Scientist: The target is a TonB C-terminal domain-containing protein from Acinetobacter: MNYSKLLDTSNLIESDITTQTKNQTTENVAMEVNKKAETQIIVPSTKRDFVNKIHNAWSIPVGLSAQKATARIILTESGAVSSIILVNASDPMLKESIVQAVYSAAPFPMPSDPDARREARSFTASFTVK

The starting nanobody, numbered sequentially along its chain, is: EVQLVESGGGLVQAGGSLRLSCAASGSTSSIIRSRWYRQAPGKQRELVASIFFNGITFYVDSVKGRFTISRDNAENTLYLQMNSLKPEDTAVYYCWDEYGYGGNEEYWGQGTQVTVSS

The predicted pose of the binder on its target:
Amino acid sequence: MNYSKLLDTSNLIESDITTQTKNQTTENVAMEVNKKAETQIIVPSTKRDFVNKIHNAWSIPVGLSAQKATARIILTESGAVSSIILVNASDPMLKESIVQAVYSAAPFPMPSDPDARREARSFTASFTVK
Amino acid sequence: EVQLVESGGGLVQAGGSLRLSCAASGSTSSIIRSRWYRQAPGKQRELVASIFFNGITFYVDSVKGRFTISRDNAENTLYLQMNSLKPEDTAVYYCWDEYGYGGNEEYWGQGTQVTVSS
């Protein structure tokens, strides 16, 4: 049985393929590996959903020149905004719009798994004005 | 329709304080956002501070720690407390409100002069 197909959506954190055996102890170990692999899949998709939620709430200010900015966001365990740090953003109207978008998207739906929840608290979102 | 009237501007020495008010009358529709802008002679109008319907605020770097935006929803009045004023804060200050959900309904005040002497 090739468990790597269950894990192939988590490109950034590679999991090793474990050969399965049939005994009870081996099944318990396989279950624990599958739980960790599911967490590694859940966190990237959760962060992508957070970023999409922010982008859907973003109202791009009129008249801005082409530019990019990044927000580094820390959440509470409940998905409320704890901090926003703007990187490479100097235009005040862009900054205001990003802050509004992040708070408008909050609260963020956090995973129920405690390890996934902890890892999902810190993420970045990129903003592009063309 | 909504009408915005600023007050509280004037002449003040550097290091002093002023409190600007912006009273809204007319519409009772849901406020989305309020802003203070300012325009110094020969310069473009620039954002100073914003407050959103949920109480979240934003300040430009040049006023952080010195200015405080607030809103009294019961009185439909927007405030800007300006402390530690500097000559570069000299400008006409404008309030701006945004109302409604489907279309942007924005309103501007007439402006109030703030002059900070050294």

All structures and binding outcomes here are computed, and none is measured.

Does the R35→Q + F52→S candidate gain or lose affinity?

Colleague: It is predicted to lose a great deal. In the parent, the best design so far, R35 in CDR1 forms a salt bridge with target E96, while F52 in CDR2 rests against target E96 and Q100. With both the charge and the ring gone, the candidate has no reliable placement on the target.

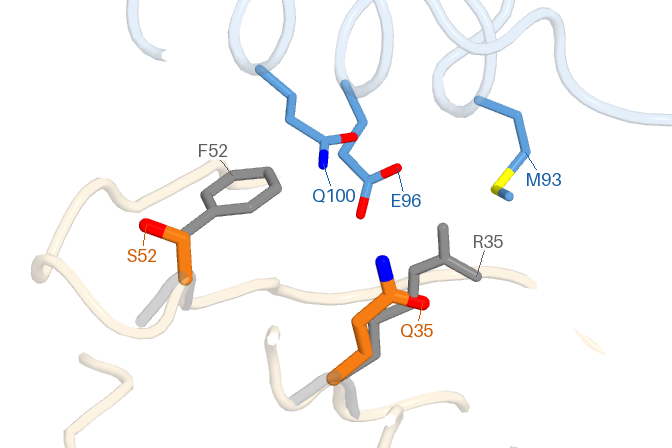
R35→Q + F52→S overlaid on the parent's pose, with old side chains gray, new ones orange, and target M93, E96 and Q100 blue. In every panel, a dashed line is a polar contact in that particular model; the discussion ignores those that don't recur across predictions.

Scientist: Should I expect R33→T + T57→P to leave binding intact, or change it?

Colleague: Expect a change for the better, making this the new parent. In CDR1, T33 gives up arginine's salt bridge to target E96 but still hydrogen-bonds to target Q100. Binder position 57 makes no lasting contact either way. Elsewhere, binder F52 gains contact with target V99, and binder F58 loses target P92. Threonine may ease crowding, or proline may stiffen CDR2, but their effects can't be separated.

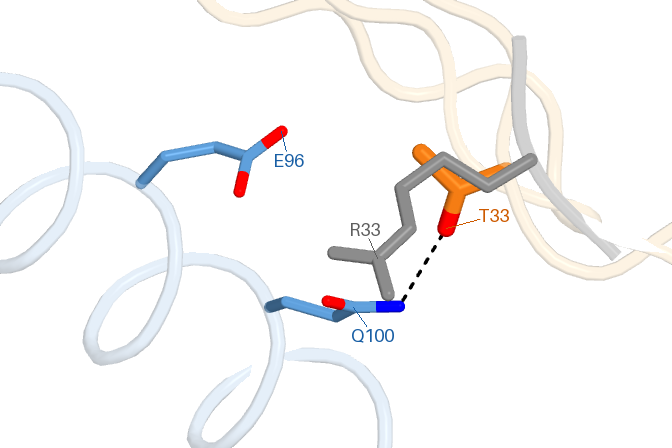
R33→T beside target E96 and Q100.

Scientist: Is binding better after I56→W + F58→Q, or not?

Colleague: It's predicted to be far worse, with no dependable pose. In the parent's CDR2, I56 leans on target Y103, and F58 covers target K95, E96 and V99. Tryptophan may be too bulky, or polar glutamine a poor substitute for a flat, nonpolar ring.

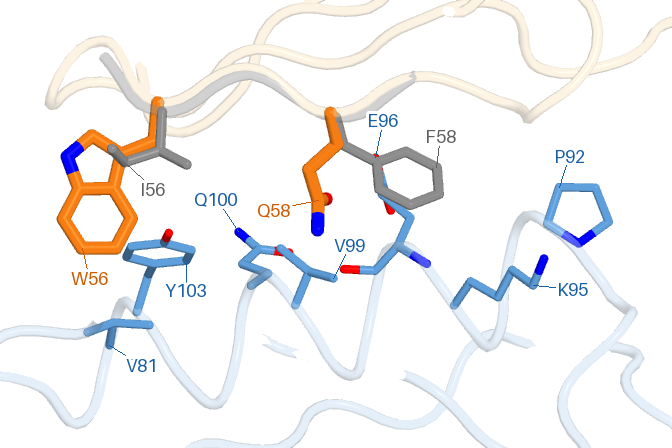
I56→W + F58→Q on the parent's pose, near target K95, E96, V99 and Y103.

Scientist: How does F53→I + N54→Y stack up against the parent?

Colleague: Far behind in predicted binding. These CDR2 residues only graze the target, F53 at its S104 and N54 at its Y103. Neither replacement holds a contact, and the binder shifts position. The larger tyrosine might force that move, though such faint contacts explain little.

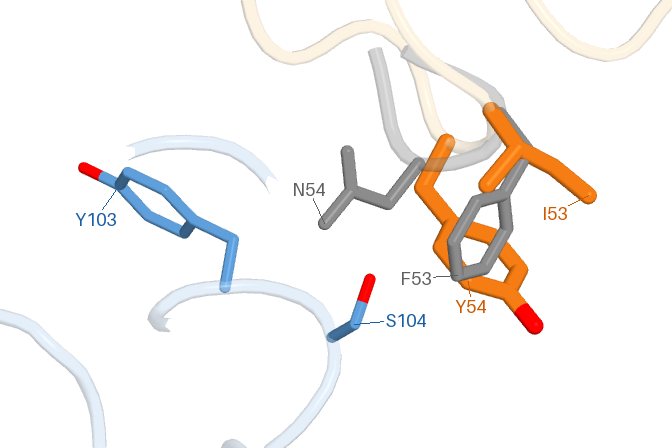
F53→I + N54→Y beside target Y103 and S104.

Scientist: Does F52→G + F58→T improve affinity?

Colleague: No, predicted affinity drops sharply, and the binder's placement becomes uncertain. Between them, the two phenylalanines cover target K95, E96, V99 and Q100 along a helical stretch. Glycine has no side chain and threonine only a short one, so much of that packing is probably lost.

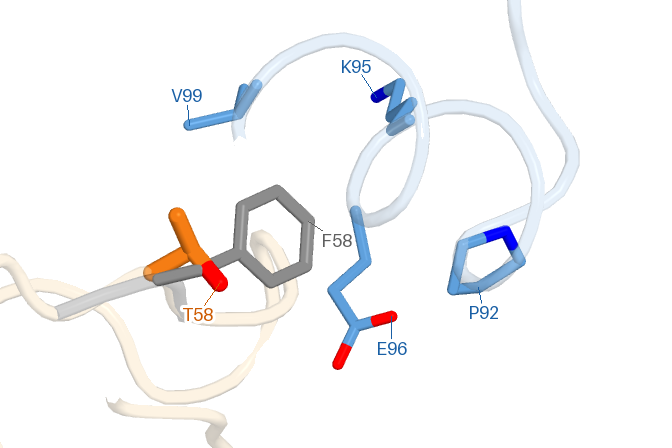
F58→T on the parent's pose, near target P92, K95, E96 and V99.

Scientist: Tell me whether I32→T + Y99→L gains or loses affinity.

Colleague: It gains predicted affinity, and both edits carry forward. Binder I32 in CDR1 only brushes target Q100, and T32 has no persistent contact. Binder position 99, in CDR3, has none as either tyrosine or leucine. The contacts don't account for this gain.

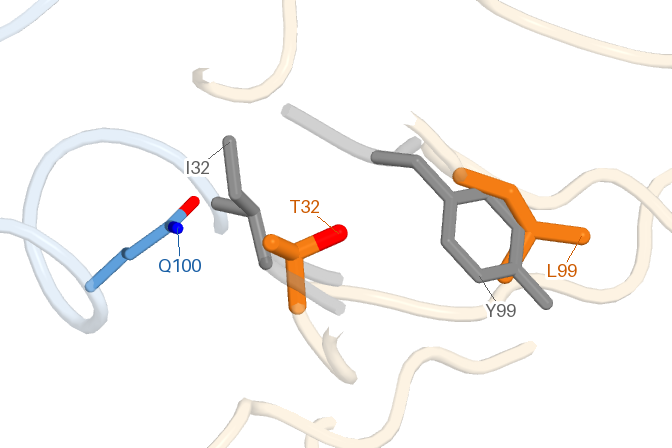
The binder's I32→T + Y99→L, with target Q100.

Scientist: Would S50→D + F52→H leave binding intact?

Colleague: Expect it to get much worse, with no trustworthy pose. S50 in CDR2 sits against target E96 and hydrogen-bonds to it, so aspartate would probably bring two negative charges together. Histidine keeps a ring at binder position 52, but a smaller, more polar one that may suit target V99 less.

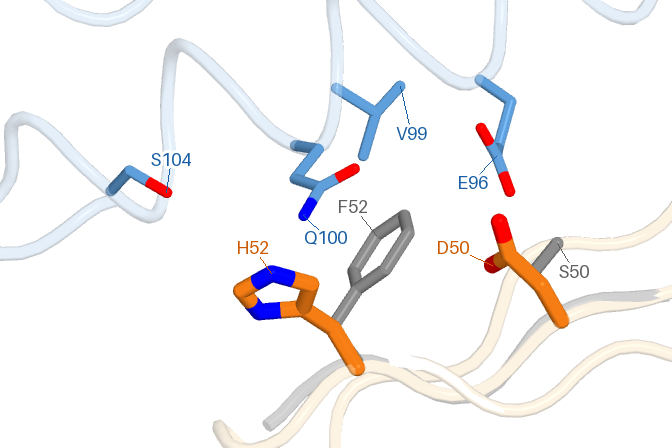
S50→D + F52→H on the parent's pose, near target E96, V99 and Q100.

Scientist: Is binding any better with T33→N + F52→Y?

Colleague: No, it is modelled as far worse, and no clear binding mode emerges. Asparagine can hydrogen-bond, but may not meet target Q100 as binder T33 does. Tyrosine adds only a hydroxyl to binder F52, yet there may be no room for it against target E96, V99 and Q100. Either edit could be responsible.

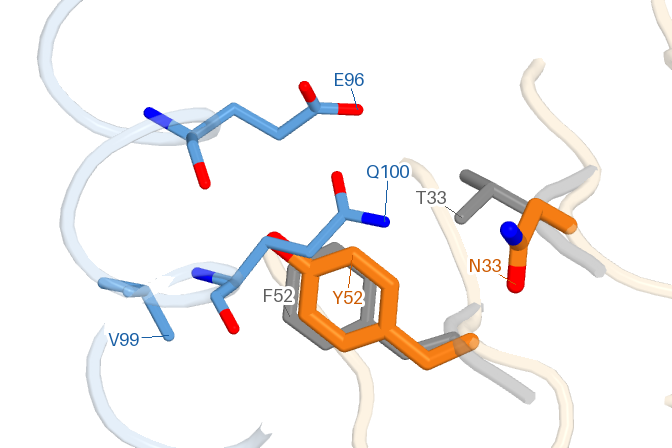
T33→N + F52→Y on the parent's pose, near target E96, V99 and Q100.

Scientist: Where does T33→S + F52→R stand against the parent?

Colleague: A long way behind in the predictions, without a settled pose. Serine retains a hydroxyl like the one binder T33 offers target Q100. Arginine is the more drastic change, putting a flexible, charged chain where the binder's ring meets target V99, though that doesn't prove it is the cause.

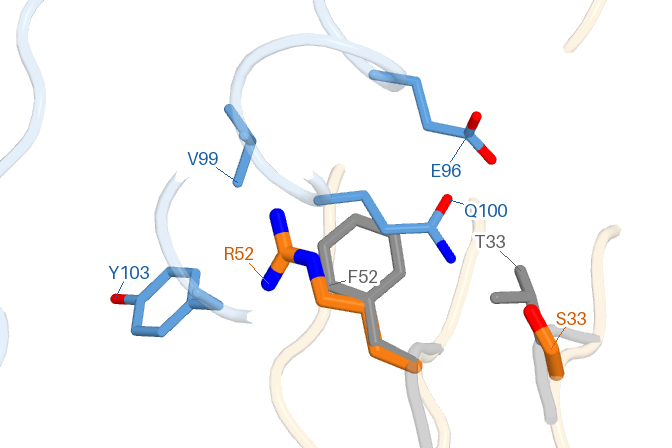
T33→S + F52→R on the parent's pose, near target E96, V99, Q100 and Y103.

Scientist: Can you tell me whether R35→K + F58→Y improves affinity?

Colleague: No, computed affinity falls steeply, and the candidate can't be placed reliably. Both edits are conservative. Lysine keeps the charge but lacks the forked guanidinium group that binder R35 offers target E96. Tyrosine keeps the ring but brings a hydroxyl toward target K95, E96 and V99. Exact shape seems to matter at one or both positions.

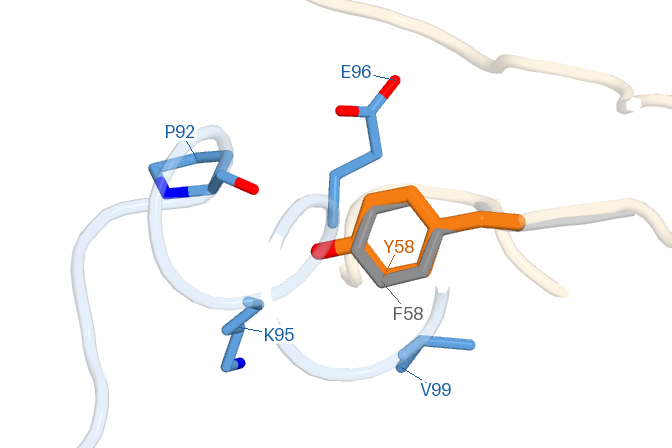
F58→Y on the parent's pose, near target P92, K95, E96 and V99.

Scientist: Does N54→M + F58→Y gain affinity or lose it?

Colleague: It is predicted to lose heavily, again with an uncertain pose. Binder N54 only skims target Y103, whereas binder F58 lies firmly against the helix. A second loss involving F58→Y casts suspicion on that hydroxyl, although each comes with another edit.

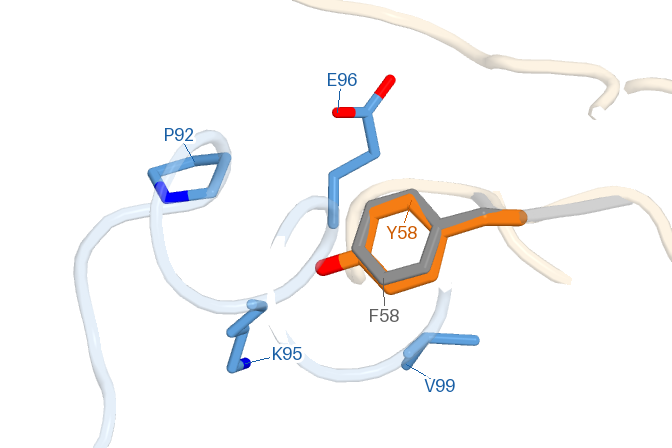
F58→Y overlaid on the parent's pose, with target P92, K95, E96 and V99.

Scientist: Should I expect F52→L + F58→V to change binding?

Colleague: Yes, expect it to be far weaker, with no convincing arrangement on the target. Both binder positions stay hydrophobic but become smaller and branched. That suggests greasiness alone is insufficient around target V99, and at least one position needs the breadth of an aromatic ring.

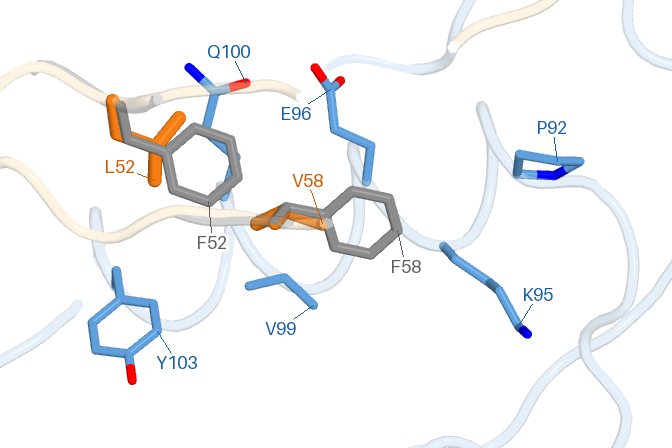
F52→L + F58→V on the parent's pose, near target K95, E96, V99 and Q100.

Scientist: Is binding better after T33→I + I56→V, or not?

Colleague: It's predicted to be worse. Binder I33 still touches target Q100, but without threonine's hydroxyl it loses the hydrogen bond. Binder V56 stays against target Y103 with one carbon fewer. The missing bond is a plausible cause, and thinner packing may contribute.

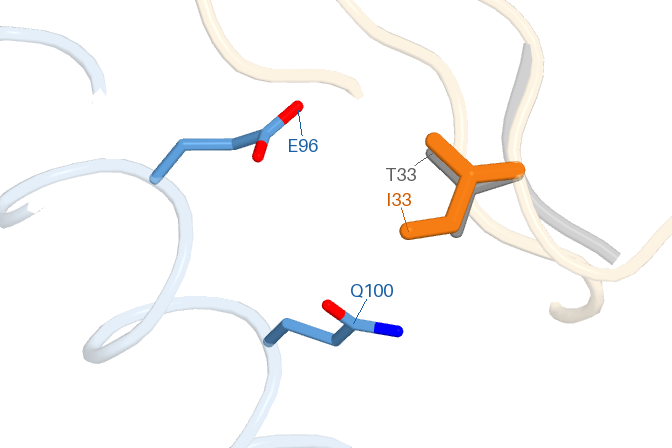
T33→I beside target E96 and Q100.

Scientist: How does S50→N + I56→M compare with the parent?

Colleague: It falls far behind in modelled binding, and its pose is unresolved. Asparagine may be too large for the spot where binder S50 hydrogen-bonds to target E96. Flexible methionine may also sit less snugly on target Y103 than branched isoleucine does.

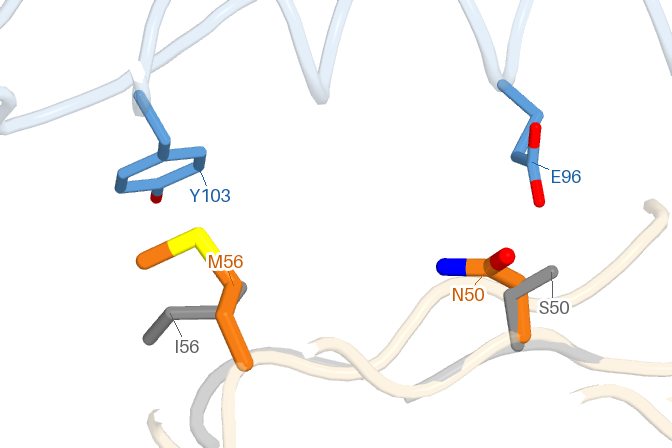
S50→N + I56→M on the parent's pose, near target E96 and Y103.

Scientist: Does affinity improve with R35→G + F52→K?

Colleague: No, a large drop is predicted, with no credible placement. Glycine removes the side chain that pairs with target E96. Lysine supplies a positive charge nearby, but at the cost of the ring against target E96, V99 and Q100, and apparently can't compensate.

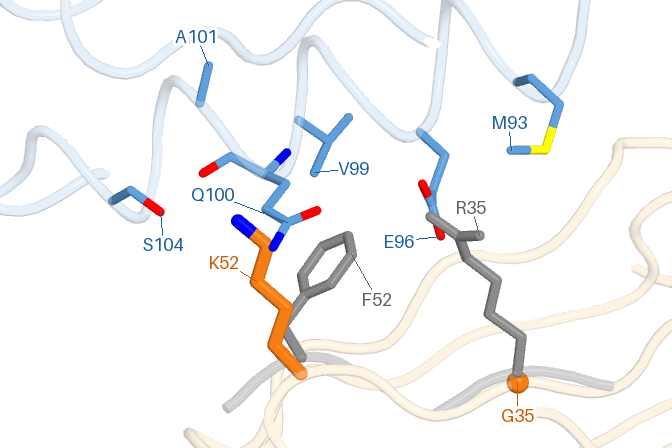
R35→G + F52→K on the parent's pose, near target M93, E96, V99 and Q100.

Scientist: Tell me whether R35→E + F58→Q gains or loses affinity.

Colleague: It loses a lot of predicted affinity and has no well-defined pose. Glutamate reverses the charge facing target E96, probably turning attraction into repulsion. Glutamine also takes away the aromatic cover over target K95, E96 and V99.

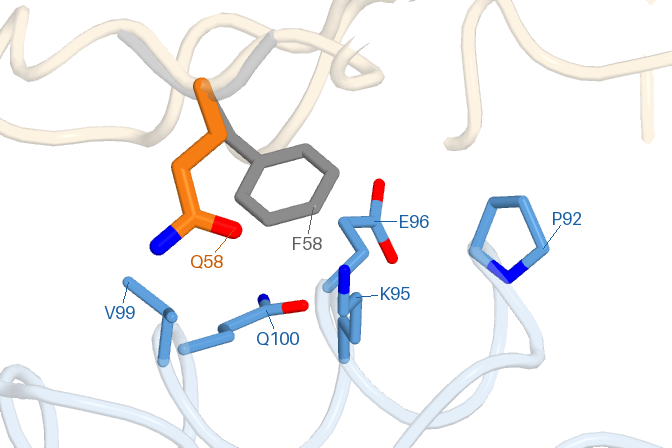
F58→Q on the parent's pose, near target K95, E96 and V99.

Scientist: Would F53→I + E105→G leave binding intact, or change it?

Colleague: The predicted change is for the better, so this becomes the parent. Binder I53 loses phenylalanine's glancing touch on target S104, and position 105 in CDR3 has no stable contact before or after, leaving the gain unexplained. Since F53→I is tolerated here, N54→Y looks the likelier cause of their earlier joint loss, although the parents differ.

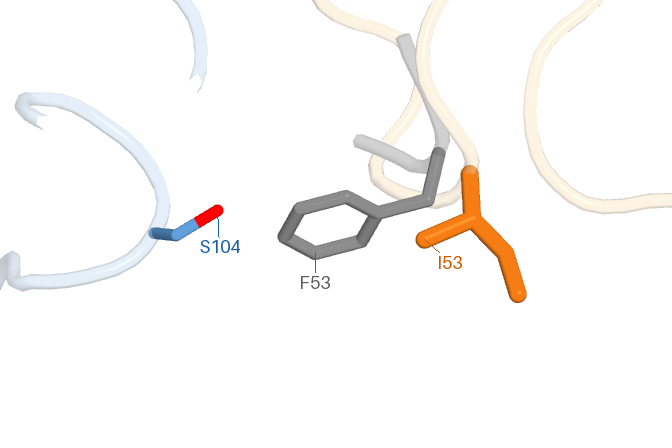
F53→I beside target S104.

Scientist: How does R35→E + F58→K stack up against that parent?

Colleague: Far behind, by prediction, with no secure placement. Binder E35 would again face the like charge of target E96, while binder K58 would replace a ring with a positive charge near target K95. Both could be repulsive.

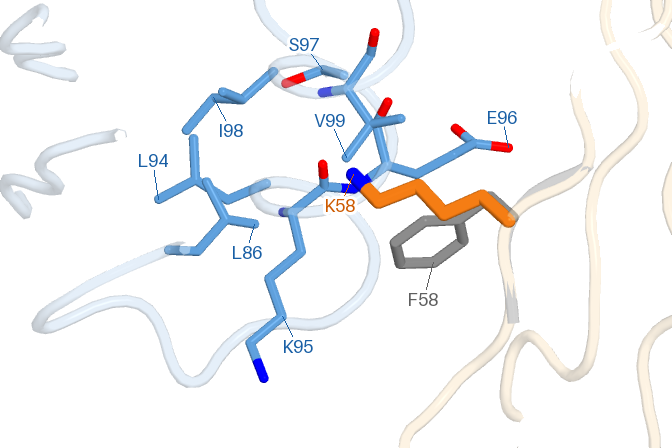
F58→K on the parent's pose, near target K95, E96 and V99.

Scientist: Which design is best overall?

Colleague: The one carrying I32→T + R33→T + F53→I + T57→P + Y99→L + E105→G. It is predicted to bind far better than the starting nanobody, with a confidently modelled interface. Its sequence is: EVQLVESGGGLVQAGGSLRLSCAASGSTSSITTSRWYRQAPGKQRELVASIFINGIPFYVDSVKGRFTISRDNAENTLYLQMNSLKPEDTAVYYCWDELGYGGNGEYWGQGTQVTVSS

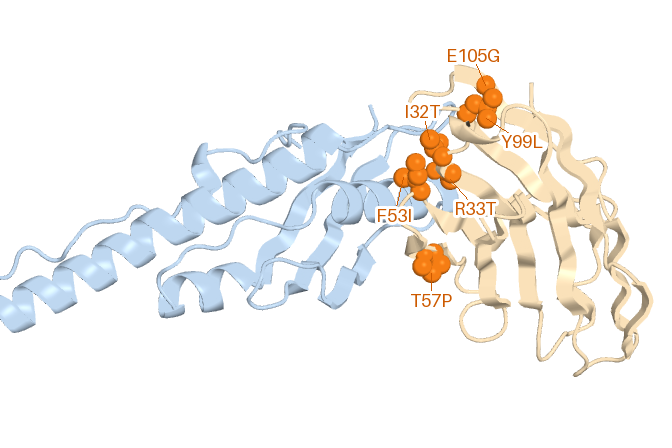
The whole final complex, with the target pale blue, the binder pale orange and side chains that differ from the start as orange spheres.

Scientist: What does this target want from a binder?

Colleague: The predictions favor a close fit to its helical surface from P92 to Y103, centered on E96. That glutamate takes a salt bridge from binder R35 and a hydrogen bond from the small binder S50. Around it, they favor phenylalanine at binder positions 52 and 58, together covering target K95, E96, V99 and Q100.

Toward the edges, they favor threonine at binder position 33 to hydrogen-bond with target Q100, and isoleucine at 56 against target Y103. In the binder's framework, L47 meets target P92, M93 and E96, V60 rests on target P92, and D61 pairs with target K95, though no edit probes those three.

The predicted gains come from pairs of edits at or beyond the rim that leave binder R35, S50, F52 and F58 in place. Because every edit has a partner, individual preferences remain inferences. Still, the predictions favor avoiding negative charge beside target E96, extra bulk at binder position 50, and smaller, more polar or charged substitutes for the two rings.